The target, a glycosyl hydrolase family 36 C-terminal domain-containing protein from Bacteroidota (possibly one domain of it): MDLWRGGNIANKASKLVDNLDLGQFVNKIGDYEVYENGEVFYRTMSKEHYEELLKTGRMIGTGETTTSPTRAFSESYEGYLVQFKMKRGTIDELKLIGVTDGNPLVKRLFGKMPMNSEVAGNWSKSKARFKVETLRTTNSKQVNIALGQGEALNIFNNNIIEYQLIKIIKK

The starting binder, an antibody Fv: VH: QVQLVESGPGRVKPSQTLSLTCTVSGDSIDIDNYQWNWIRQPAGKELEWIGRIARFGRTKYNPSLKSRVTISVDRSKNEFSLTLNSVTAADTAVYFCGRGAFNGVIVYWGQGTLVTVSS VL: AIQMTQSPSTLSASVGDRVTITCRASQDISLRLAWYQQKPGKAPKLLIYDAGLLQSGVPTRFSGSGSGTEFTLTISSLQPDDFASYYCQQRYSYRTFGRGTKVEIK

Heavy and light chain residues carry the prefixes H: and L:, target residues carry none, and numbering is sequential along each chain. The site centers on a strand from Ile161 to Lys167, preceded by Ile160 and a helical turn from Asn157 to Asn159. Nearby lie a helix bearing Tyr50 and Leu54 and a loop bearing Asn19 and Asp21.

All structures, and every judgment of whether binding rises, falls or holds, are computed rather than measured. Each step edits the reference, the best design so far, and is compared with it.

Problem: L:Leu31 rests against Leu165 and Lys167. Is predicted binding lower or higher after L:Leu31Glu?

Solution: Much lower. The variant cannot be placed reliably on the target, so its contacts are unknown. Glutamate might pair with Lys167, but putting a charge against hydrophobic Leu165 probably costs more.

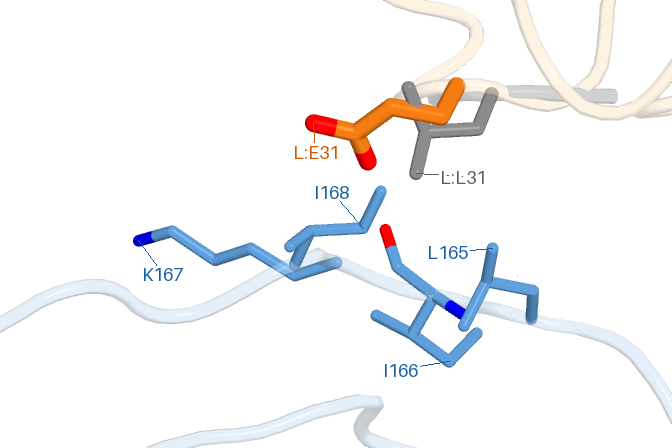
L:Leu31Glu beside Leu165 and Lys167, with the old side chain gray, the new one orange and target residues blue. The close-ups each come from a single predicted structure, whose polar contacts are dashed; some don't hold up in repeat predictions, and the text doesn't count them.

Problem: H:Arg55 hydrogen-bonds to the backbone of Asn157 and Ile160, close to the like charge of the target's Arg58. Can you tell whether H:Arg55Tyr improves or worsens modelled binding?

Solution: It worsens it greatly, and no dependable complex emerges. Any relief from repulsion seems outweighed by losing arginine's hydrogen bonds.

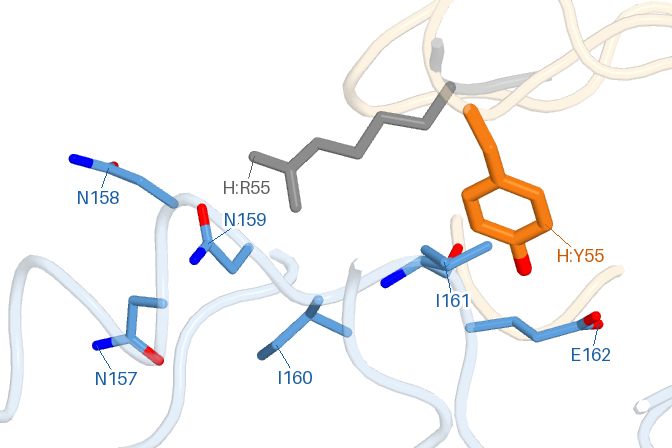
H:Arg55Tyr laid onto the reference's pose, near Asn157 and Ile160.

Problem: H:Phe56 lies against Lys87, Asn159 and Ile161. Is the predicted effect of H:Phe56Leu on affinity positive, negative or null?

Solution: Strongly negative, with the binder's position left uncertain. Leucine is also hydrophobic, which suggests that the ring's size or flat face matters.

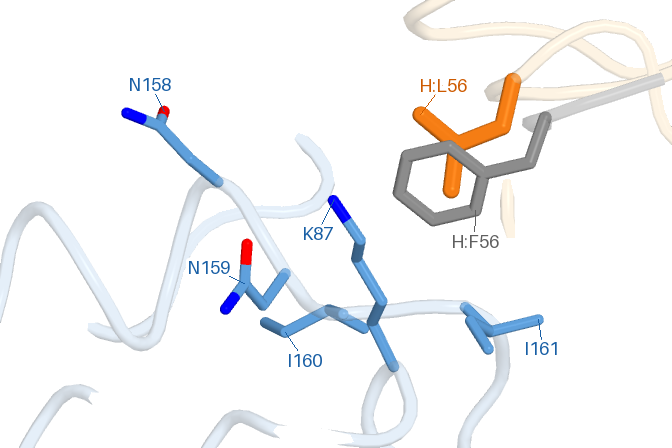
H:Phe56Leu with Lys87, Asn159 and Ile161.

Problem: H:Arg55Ser puts a small polar residue in place of the arginine that reaches the backbone of Asn157 and Ile160. Does it reduce computed binding?

Solution: Yes, sharply. No trustworthy arrangement is found. Serine can donate a hydrogen bond but is probably too short to bridge these backbone groups.

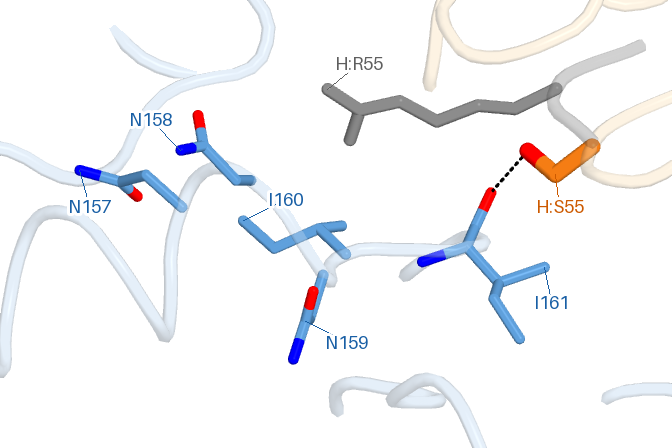
H:Arg55Ser beside the stretch from Asn157 to Ile161.

Problem: H:Phe102 contacts Gly57 and Ile160 through Tyr163, L:Leu31 touches Leu165 and Lys167, and L:Ser93 hydrogen-bonds to Asn19. Would H:Phe102Tyr, L:Leu31Ser and L:Ser93Gly together be expected to mature affinity?

Solution: No, predicted affinity erodes badly, and the new contacts cannot be read. Lost packing at Leu165 or the lost bond to Asn19 could contribute, but no single edit can be blamed.

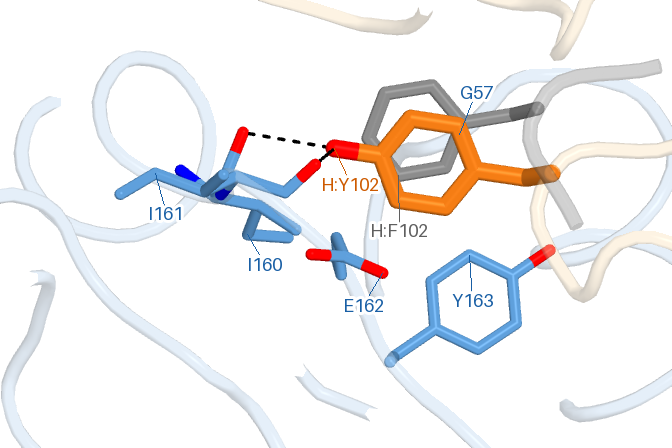
H:Phe102Tyr with Gly57, Ile160 and Tyr163.

Problem: H:Arg55Phe brings a nonpolar ring to the position that bonds with the backbone of Asn157 and Ile160. Is it predicted to strengthen binding?

Solution: No, modelled binding is far weaker, with no settled placement. Tyrosine, serine and phenylalanine all fare poorly, suggesting a need for arginine's combination of reach and hydrogen-bond donors.

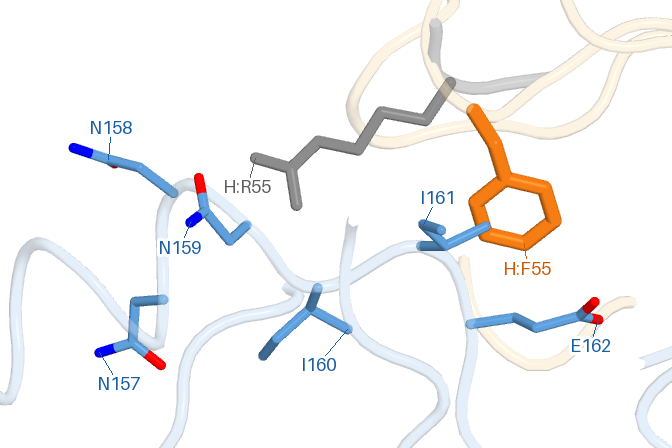
H:Arg55Phe overlaid on the reference's pose, beside Asn157 through Glu162.

Problem: H:Arg52 forms a salt bridge with Glu162, L:Arg32 hydrogen-bonds to Gln164, and L:Asp50 bonds to Tyr50 while touching Leu165. Is predicted binding lower or higher after H:Arg52Lys, L:Arg32Tyr and L:Asp50Ser?

Solution: Lower. The complex is too uncertain to inspect. Polar contacts depend on distance and direction, so any of these replacements might disrupt one, even the charge-preserving lysine.

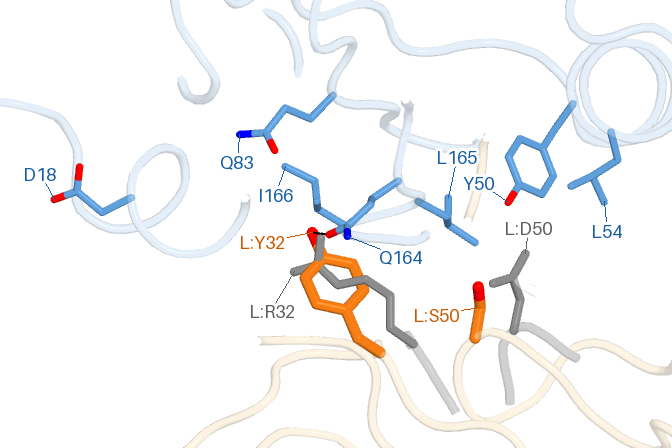
L:Arg32Tyr and L:Asp50Ser with Tyr50, Gln164 and Leu165.

Problem: H:Phe56 meets Lys87, Asn159 and Ile161. H:Arg58 touches Ile161 and bonds to the Asn37 backbone, with Lys85 nearby, while L:Arg91 has no consistent partner. Do H:Phe56Trp, H:Arg58Ala and L:Arg91Trp improve or worsen modelled binding?

Solution: They worsen it severely, leaving no credible binding geometry. The tryptophans may crowd the interface, or alanine may leave Ile161 uncovered; the effects cannot be separated.

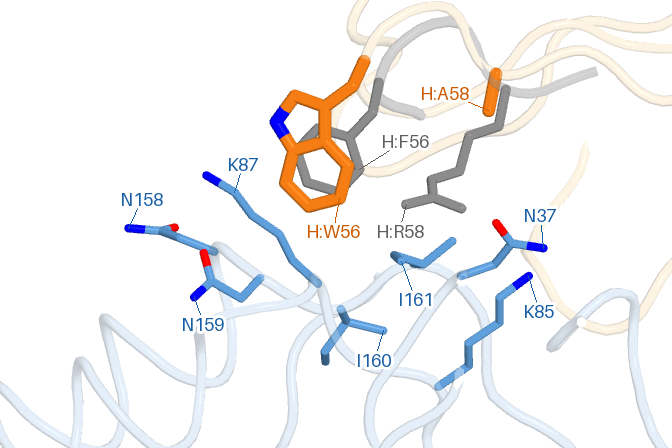
H:Phe56Trp and H:Arg58Ala with Asn37, Lys87 and Ile161.

Problem: H:Ala101, in CDR-H3, makes no lasting contact with the target. Is the computed effect of H:Ala101Pro on affinity positive, negative or null?

Solution: Strongly positive, and this variant replaces the starting design as the reference. Proline settles against Leu54. Its ring adds hydrophobic contact and may also hold the loop in a suitable shape.

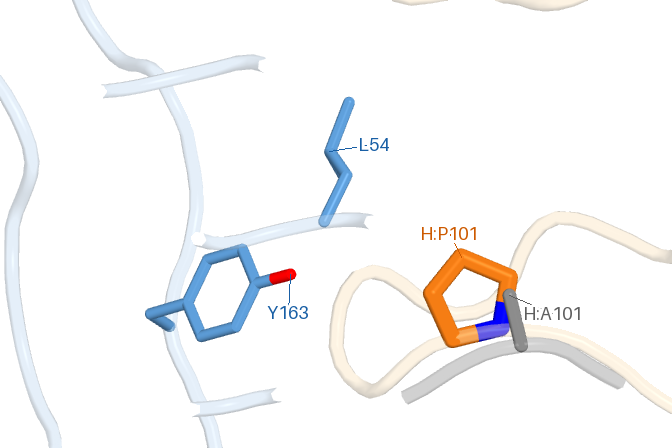
H:Ala101Pro with Leu54 and Tyr163.

Problem: H:Phe56 now touches Lys87 and Ile161, L:Leu31 lies along Leu165 through Lys167, and L:Tyr92 grazes Leu16 and Asp18. Do H:Phe56Tyr, L:Leu31Glu and L:Tyr92Pro reduce predicted binding?

Solution: Yes, greatly, so the reference stands. No reliable structure results. L:Leu31Glu is a suspect because it is harmful alone, though the other edits may contribute.

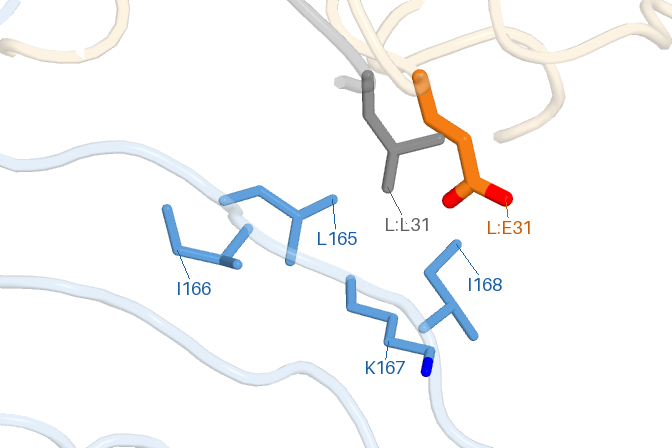
L:Leu31Glu beside Leu165 through Ile168.

Problem: The framework residue L:Tyr49 leans on Leu54. Would L:Tyr49Asn count as affinity-maturing in the predictions?

Solution: Yes, predicted affinity rises, and the edit joins the reference. Asparagine only brushes Leu54. Elsewhere L:Tyr92 gains contact with Asn19, and L:Leu53 leaves Tyr80. The smaller residue may let the binder resettle, but the contacts do not clearly explain the gain.

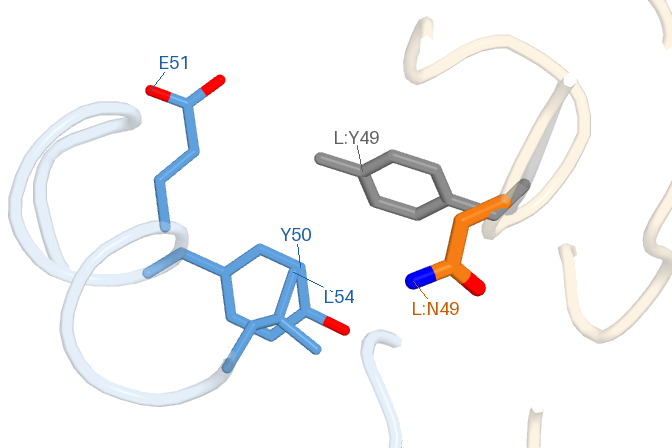
L:Tyr49Asn with Tyr50, Glu51 and Leu54.

Problem: In CDR-H1, H:Tyr34 skims Lys55, and H:Gln35 scarcely reaches Ile161 and Glu162. H:Phe102 sits against Ile160 and Tyr163. Are H:Tyr34Phe, H:Gln35Tyr and H:Phe102Leu expected to strengthen binding?

Solution: Yes, modelled binding strengthens, and all three are carried forward. H:Phe34 packs against Lys55 and Thr56, and H:Tyr35 hydrogen-bonds to the Ile161 backbone. H:Leu102 keeps the old partners and adds a backbone-to-backbone bond with Tyr163. L:Leu53 gains Lys47, while H:Phe56 loses packing with Asn159, H:Lys60 its packing with Asp21, and L:Ser30 its bond to Ile166. A closer fit along the strand may explain the gain, which belongs to the set.

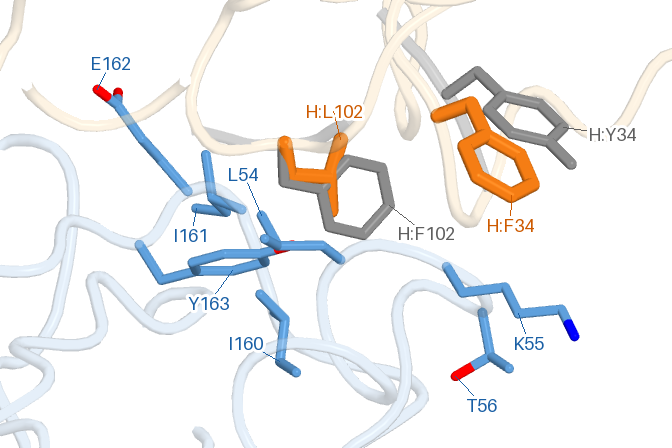
H:Phe102Leu and H:Tyr34Phe with Lys55, Thr56, Ile160 and Tyr163.

Problem: H:Tyr35 hydrogen-bonds to the Ile161 backbone. Is predicted binding lower or higher after H:Tyr35Phe removes its hydroxyl?

Solution: Neither; it is essentially the same, and the reference keeps tyrosine. Phenylalanine rests on Glu162 instead, so the bond seems dispensable when a ring can pack here.

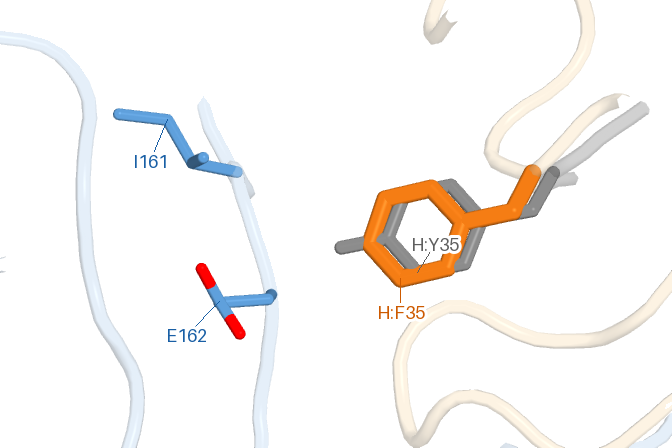
H:Tyr35Phe with Ile161 and Glu162.

Problem: H:Leu102 contacts Ile160 and Tyr163 and shares a backbone bond with the latter. Can you tell whether H:Leu102Tyr improves or worsens computed binding?

Solution: Neither; it looks neutral, and leucine stays. Tyrosine spreads across Ile160 through Tyr163 without the backbone bond. H:Asn33 gains bonds to the backbone of Gly57 and Asn157, while H:Arg55 loses its bonds to Asn157 and Ile160. These changes plausibly cancel.

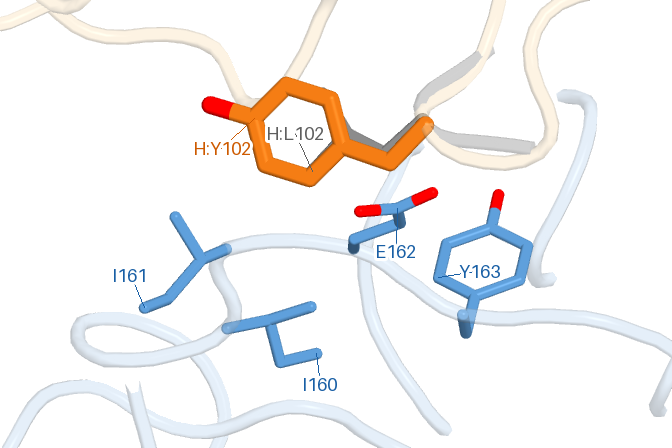
H:Leu102Tyr beside Ile160 through Tyr163.

Problem: H:Tyr35Arg replaces the tyrosine bonded to the Ile161 backbone with a flexible, charged side chain. Is its predicted effect on affinity positive, negative or null?

Solution: Negative, so the edit is dropped. Arginine also bonds to Ile161, and H:Asn33 gains contact with Gly57, but H:Arg55 loses its bonds to Asn157 and Asn158. Losing the ring or adding a charge may unsettle the neighboring contacts.

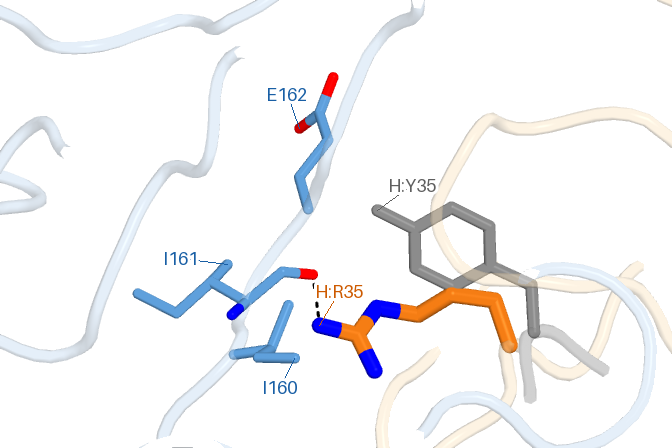
H:Tyr35Arg with Ile160, Ile161 and Glu162.

The best design overall carries H:Tyr34Phe, H:Gln35Tyr, H:Ala101Pro, H:Phe102Leu and L:Tyr49Asn. It is predicted to bind far better than the start, with a confidently modelled interface.

Its sequence: VH: QVQLVESGPGRVKPSQTLSLTCTVSGDSIDIDNFYWNWIRQPAGKELEWIGRIARFGRTKYNPSLKSRVTISVDRSKNEFSLTLNSVTAADTAVYFCGRGPLNGVIVYWGQGTLVTVSS VL: AIQMTQSPSTLSASVGDRVTITCRASQDISLRLAWYQQKPGKAPKLLINDAGLLQSGVPTRFSGSGSGTEFTLTISSLQPDDFASYYCQQRYSYRTFGRGTKVEIK

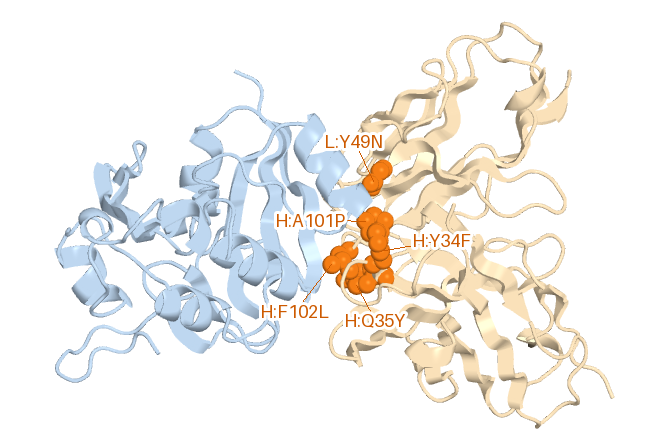
The final complex, with the target pale blue, the binder pale orange and side chains that differ from the start as orange spheres.

Against this target, the predictions favor hydrophobic cover for the central strand and Leu54, together with hydrogen bonds to exposed backbone. On the heavy chain, that means a long hydrogen-bond donor at H:Arg55, a phenyl ring at H:Phe56 against Lys87 and Ile161, and a compact, rigid H:Pro101 against Leu54. H:Phe34, H:Tyr35 and H:Leu102 are favored as a group, with H:Phe35 or H:Tyr102 serving about equally well.

On the light chain, they favor hydrophobic L:Leu31 over Leu165 and the smaller L:Asn49 beside Leu54. The best design also keeps L:Arg32 paired with Glu162 and Gln164, and L:Asp50 with Tyr50, though neither is tested alone.

The predictions argue against glutamate in place of L:Leu31, tyrosine, phenylalanine or serine in place of H:Arg55, leucine in place of H:Phe56, and arginine in place of H:Tyr35. Here, a seemingly better charge match does not appear to repay lost packing or backbone bonds.